Student: The target is a 2Fe-2S ferredoxin-type domain-containing protein from Chlamydiota: MVKIKFHQAQKELNVSSGSEFLDIPGLPIQFGCKHGTCGTCSIRILCGMENLTKISPREGQTLKQKDLDPTHRLACQCAINGPVEIF

The starting nanobody, numbered sequentially, is: QVQLVETGGGLVQAGGSLRLSCAASGSTSSVLAYGWFRQAPGKEREFVATIFVSDGATYYADSVKGRFTISRDNGKNMVYLQMHSLKPEDTAIYYCAASTISYSEGHTYKRYWGQGTQVTVSS

Backbone model:
Amino acid sequence: MVKIKFHQAQKELNVSSGSEFLDIPGLPIQFGCKHGTCGTCSIRILCGMENLTKISPREGQTLKQKDLDPTHRLACQCAINGPVEIF
Amino acid sequence: QVQLVETGGGLVQAGGSLRLSCAASGSTSSVLAYGWFRQAPGKEREFVATIFVSDGATYYADSVKGRFTISRDNGKNMVYLQMHSLKPEDTAIYYCAASTISYSEGHTYKRYWGQGTQVTVSS
Repeated sequence: MVKIKFHQAQKELNVSSGSEFLDIPGLPIQFGCKHGTCGTCSIRILCGMENLTKISPREGQTLKQKDLDPTHRLACQCAINGPVEIF
Repeated sequence: QVQLVETGGGLVQAGGSLRLSCAASGSTSSVLAYGWFRQAPGKEREFVATIFVSDGATYYADSVKGRFTISRDNGKNMVYLQMHSLKPEDTAIYYCAASTISYSEGHTYKRYWGQGTQVTVSS
């Protein structure tokens, strides 16, 4: 089990390692296209970025187009493999 | 590689103030964020504060909001944690951390830690 903590929403969950954010019920995240193109699911990682799946060229391009630096991820493109804290 | 060295820890009475410093060296141009974490005896290491390099935005754990301030001196690669209104529950080893990205390794994220500095708050 790995911990996800949302500081703004003040929510904490424990999930199985390898869980995709799209498959975790009850996350305080709005999802849009779910294909990494619209940017609706953007989140800013306070710590534990190394515990998320690697950023793909598509995700990186979308973040750049939305003026979001590499401290942000698109949650719909992420799986969690260790503790992560999110704003 | 990034090296981090914390200083400024010590013994302080409750209600007191202390300023921690972190000197960063090495490949600091790759750093996205600096942070402070702490670990009390028998507890897991917990987040205290972070500062993002790109926009200077700061974030704090709820337990320290209004009492602690993270800041940077960009010209000197120094990160600070100013602590006020210290409580016995703030007693911990405080660690400086740096989060980096390497584009040459397929957008690999890494975290570096200092060795820590002890803060002890007596009642």

Tutor: All structures and binding changes here are computed, with none confirmed by measurement.

Student: What does G106S+R111V do in the binder's CDR3?

Tutor: Predicted affinity hardly moves. S106 grazes target K54, as glycine did, and also I55. V111 gives up arginine's packing against target C47 and only brushes E50. Neither change is kept.

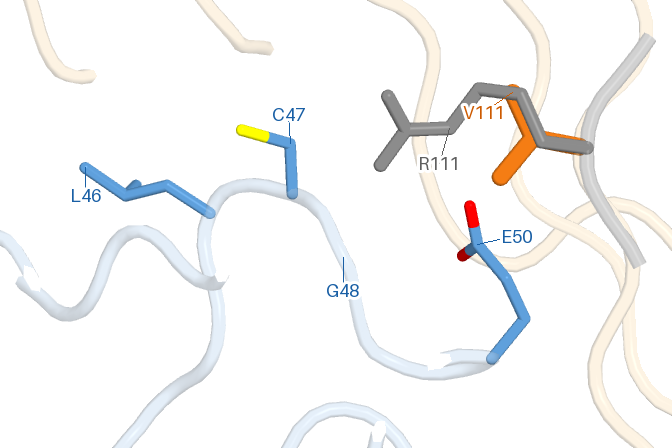
R111V near target C47 and E50, with the old side chain gray, the new one orange and target residues blue. Dashes in these pictures mark polar contacts in a single prediction; the discussion ignores those that don't recur across predictions.

Student: And S54R+H107I?

Tutor: The calculation rates it about level with the start, which remains the current lead. In CDR2, position 54 trades a hydrogen bond to target D69 for packing against it. In CDR3, isoleucine rests on target I55 as histidine did.

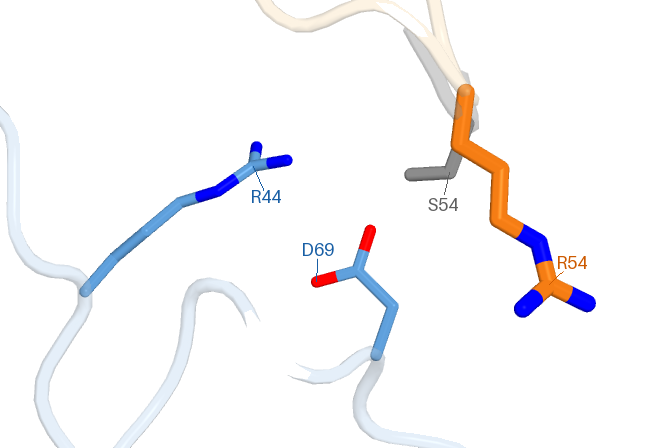
S54R beside target R44 and D69.

Student: What about Y59M+Y109A?

Tutor: The modelled interaction gets weaker. Y59 in CDR2 lay against target L46 and F87, while Y109 in CDR3 covered target M49 and E50 and hydrogen-bonded to the P70 backbone. The variant has no reliable placement, perhaps because both broad rings are gone.

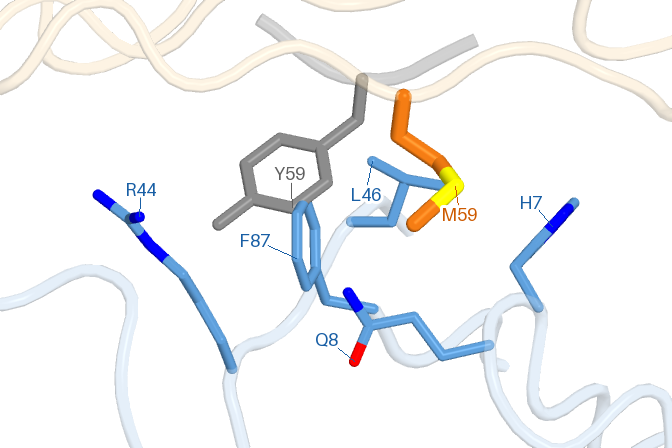
Y59M near target L46 and F87.

Student: How does S54R+R111T fare?

Tutor: It is expected to enhance affinity and becomes the current lead. R54 now forms a salt bridge with target D67 while resting against D69. T111 exchanges packing on target C47 for a hydrogen bond to E50, and binder T50 settles against target L46. Both new side chains suit acidic partners, though their contributions can't be separated.

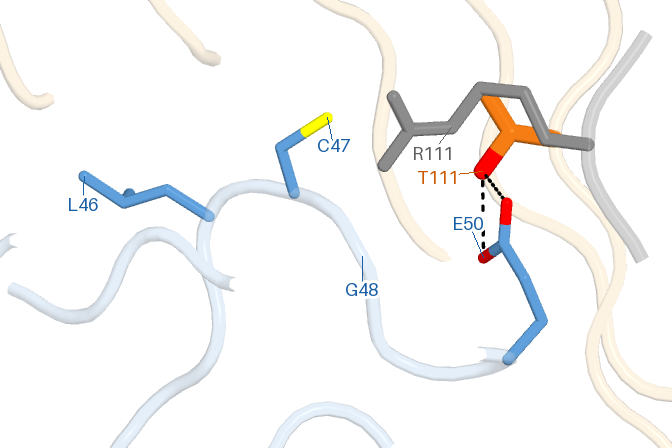
R111T near target C47 and E50.

Student: What happens with L32S+Y103L?

Tutor: The calculation strongly disfavors it and finds no dependable pose. L32 in CDR1 packed against target P70 and T71, whereas Y103 in CDR3 only skimmed P70. Small, polar serine plausibly leaves that patch uncovered.

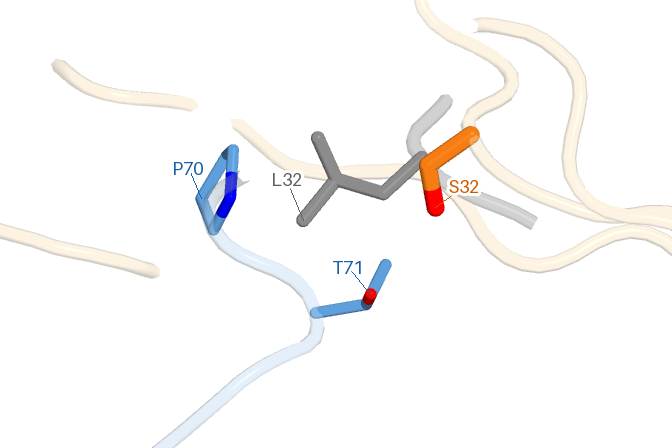
L32S beside target P70 and T71.

Student: And R54T+Y109E?

Tutor: This is expected to reduce affinity sharply. Threonine cannot make the salt bridge to target D67, and glutamate replaces a ring with negative charge near target E50. Either could matter, but the variant's contacts are too uncertain to say.

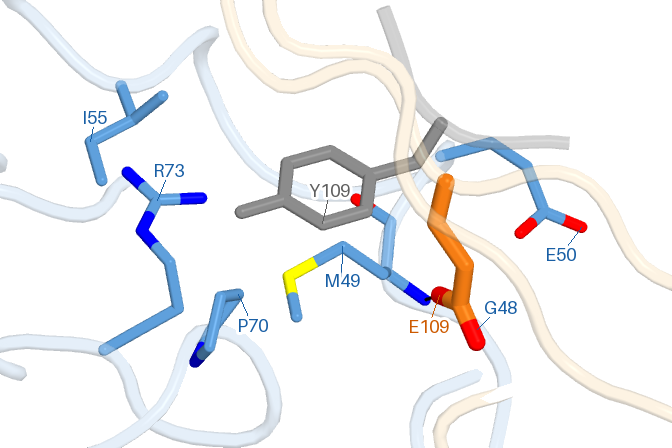
Y109E among target M49, E50 and P70.

Student: What does I101T+T111R give?

Tutor: A weaker modelled interaction, with no settled pose. These CDR3 changes remove the isoleucine lying on target P70 and the threonine bonded to target E50. That fits a useful role for T111, but I101T could also be responsible.

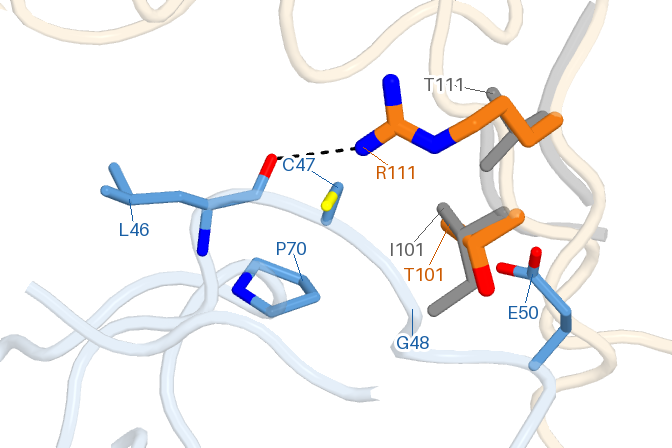
T111R and I101T with target C47, E50 and P70.

Student: How about H107K+Y109K?

Tutor: It is heavily disfavored by the calculation, and its placement is uncertain. The original rings met target I55, M49 and E50. Lysine might seem suited to E50, but probably replaces the packing around it poorly.

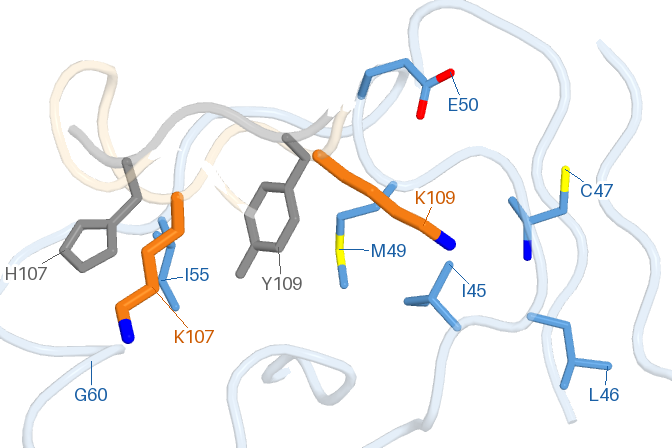
Y109K and H107K laid onto the earlier design's pose, near target M49, E50 and I55.

Student: And L32R+Y109R?

Tutor: Predicted affinity falls steeply, and no convincing pose emerges. Both original residues contacted target P70, so the variant may be asking charged groups to cover a surface better suited to nonpolar ones.

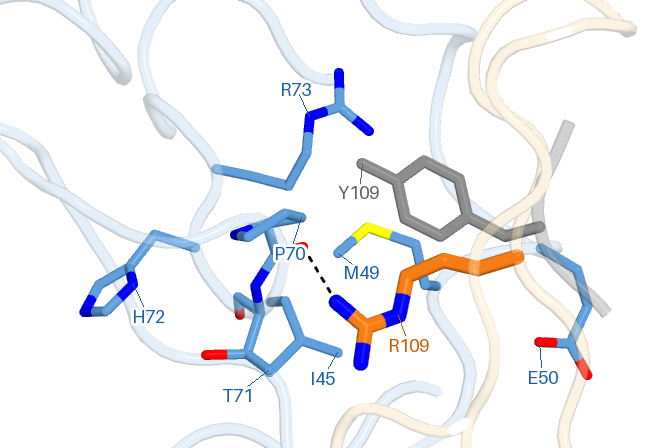
Y109R near target M49, E50 and P70.

Student: What comes of L32I+Y109D?

Tutor: The modelled interaction gets much weaker. Isoleucine keeps leucine's hydrophobic character, while short, acidic aspartate is unlikely to cover target M49 or reach the P70 backbone. I suspect Y109D more, but without a trustworthy pose, isoleucine's different branching remains a possible cause.

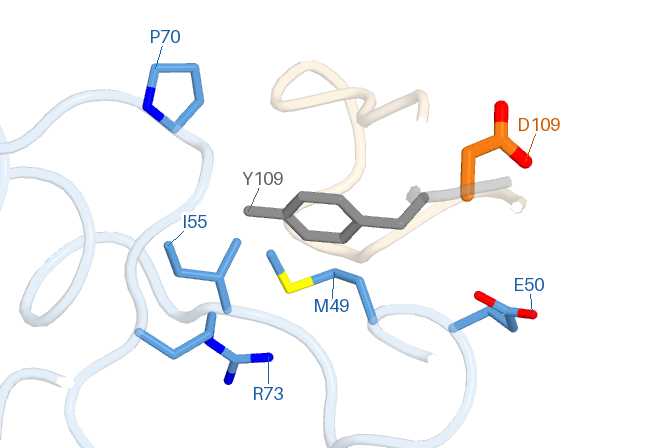
Y109D near target M49, E50 and P70.

Student: What about F52L+Y59D in CDR2?

Tutor: The pair is expected to reduce affinity. F52 packed on target R44, L46 and T71, whereas leucine meets R44 and D69. D59 keeps tyrosine's contact with target F87 and forms a salt bridge with R44, but also leaves L46.

Elsewhere, binder R45 pairs with target E85 and binder F47 reaches target F87. However, binder D55, D62 and T111 lose their bonds to target R44, Q10 and E50, respectively, and binder E44 approaches the like-charged target E12. The new salt bridges apparently don't cover these costs.

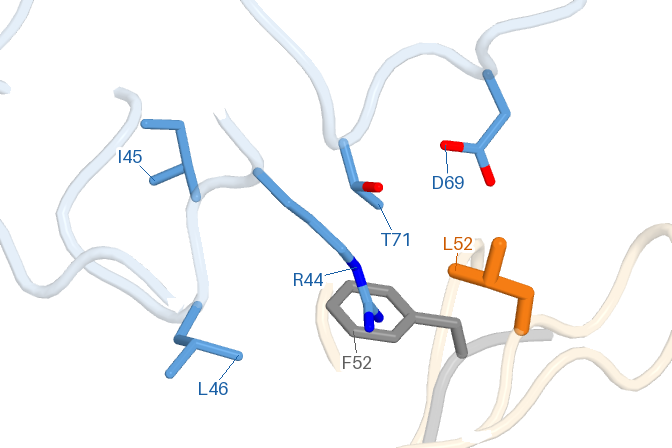
F52L among target R44, L46, D69 and T71.

Student: And S99N+I101V in CDR3?

Tutor: Expected affinity is essentially unchanged, so the current lead stays. Asparagine hydrogen-bonds to the backbone of target L46, which serine only grazed, while the shorter valine loses steady contact with target P70. Gain and loss may cancel.

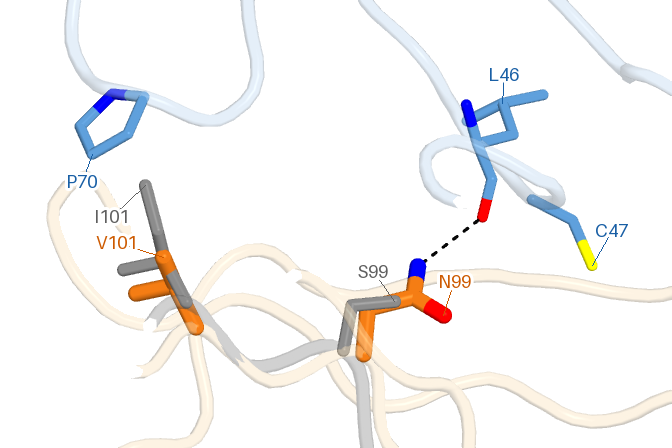
S99N and I101V with target L46 and P70.

Student: How does H107T+Y109N do?

Tutor: The calculation disfavors it and cannot place it reliably. Smaller polar residues replace the rings on target I55 and M49. Asparagine can donate a hydrogen bond, but presumably lacks tyrosine's reach and packing surface.

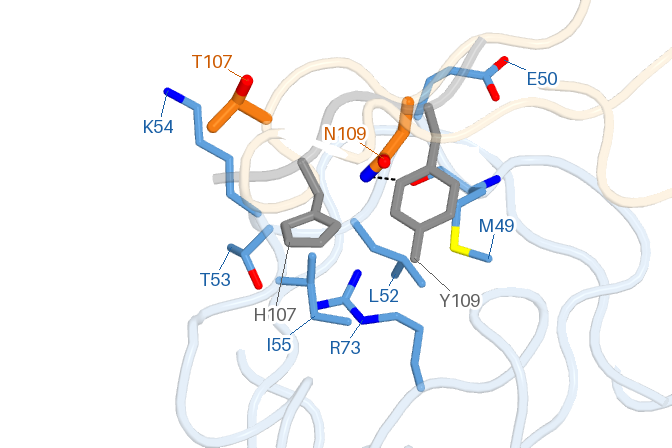
Y109N and H107T near target M49, E50 and I55.

Student: What about L32P+S99G?

Tutor: A large drop in affinity is predicted. Leucine's packing on target P70 and T71 is removed, along with serine's faint touch on L46. Proline constrains a backbone and glycine loosens it, so the loops may shift, though no clear pose shows this.

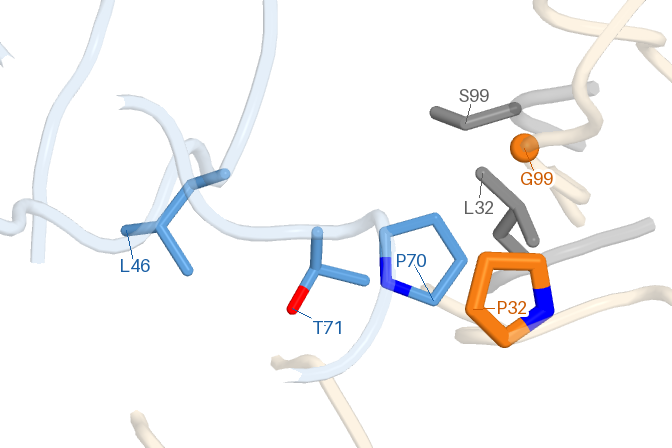
L32P and S99G with target L46, P70 and T71.

Student: And A33Q+K110R?

Tutor: This variant is favored by the calculation and becomes the current lead. Neither original residue had a steady target contact. Q33 in CDR1 now hydrogen-bonds to the backbone of target L46, although binder T50 loses its packing there. R110 in CDR3 merely brushes target E50. Glutamine's bond is the likelier explanation, but it isn't tested alone.

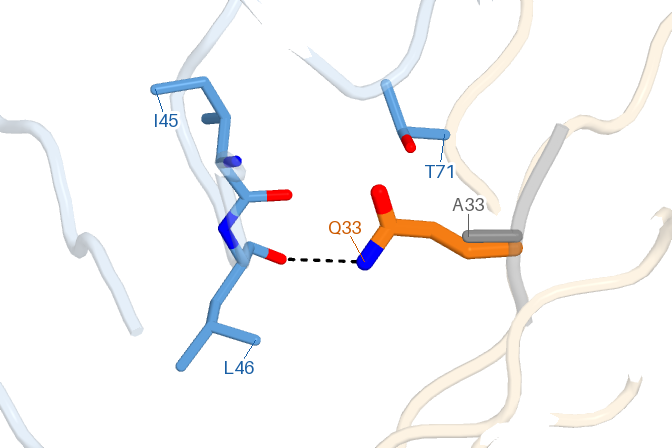
A33Q beside target I45 and L46.

Student: What does S99T+H107G do?

Tutor: The modelled interaction gets much stronger, and both changes are kept. In the preceding lead, neither position held a steady contact. T99 only grazes target M49, but G107 makes a backbone-to-backbone hydrogen bond with target I55, perhaps because glycine lets the loop come closer.

Binder Q33 also gains a bond to the target I45 backbone, and binder F47 and T50 gain packing on target C47 and L46, respectively. Binder E44 loses a salt bridge to target K3, and Y109 leaves target E50. The benefit may therefore come from a broader adjustment.

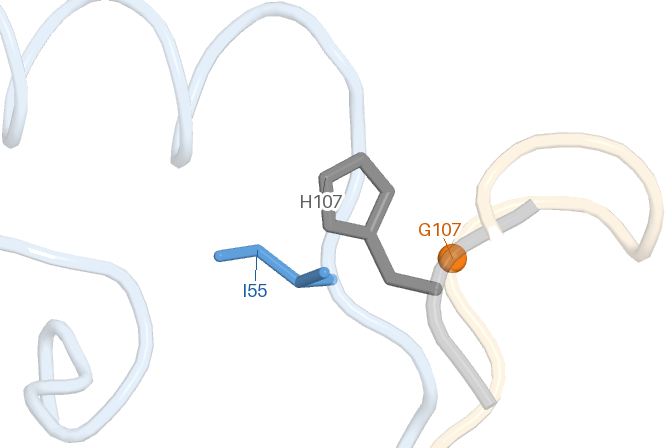
H107G beside target I55.

Student: Which design comes out best overall?

Tutor: That one, carrying A33Q+S54R+S99T+H107G+K110R+R111T. It has a confidently modelled interface and is expected to bind far more strongly than the start.

Its sequence is: QVQLVETGGGLVQAGGSLRLSCAASGSTSSVLQYGWFRQAPGKEREFVATIFVRDGATYYADSVKGRFTISRDNGKNMVYLQMHSLKPEDTAIYYCAATTISYSEGGTYRTYWGQGTQVTVSS

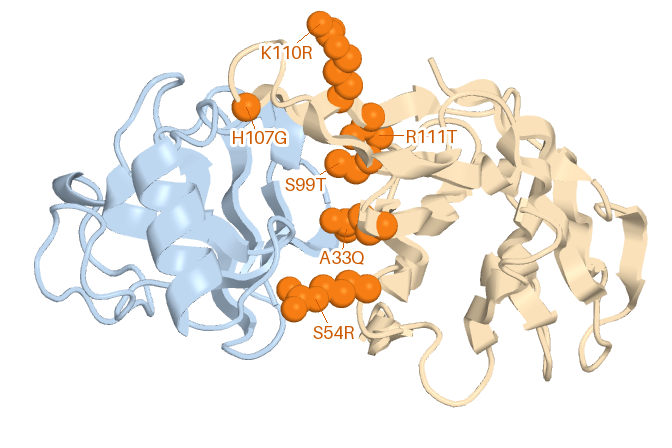
The final complex, with the target pale blue, the binder pale orange and side chains differing from the start as orange spheres.

Student: So what does this target want from a binder?

Tutor: The predictions favor an aromatic and hydrophobic core. Binder L32 covers target P70 and T71, F37 and F47 meet target C47, and F52 and Y59 flank target L46. Binder Y109 packs against target M49, I55, P70 and R73 while bonding to the P70 backbone.

Around that core, they favor well-placed polar partners: binder R54 for target D67, D55 for target R44, and T111 for target E50. Exposed target backbone offers further hydrogen bonds, at I45 and L46 for binder Q33, K54 for the backbone of E105, and I55 for G107.

They disfavor every variant that replaces L32, Y59 or Y109, although those changes always come paired with another. On that evidence, keep these packing residues, and avoid trading the rings for small or charged side chains, even where a salt bridge looks within reach.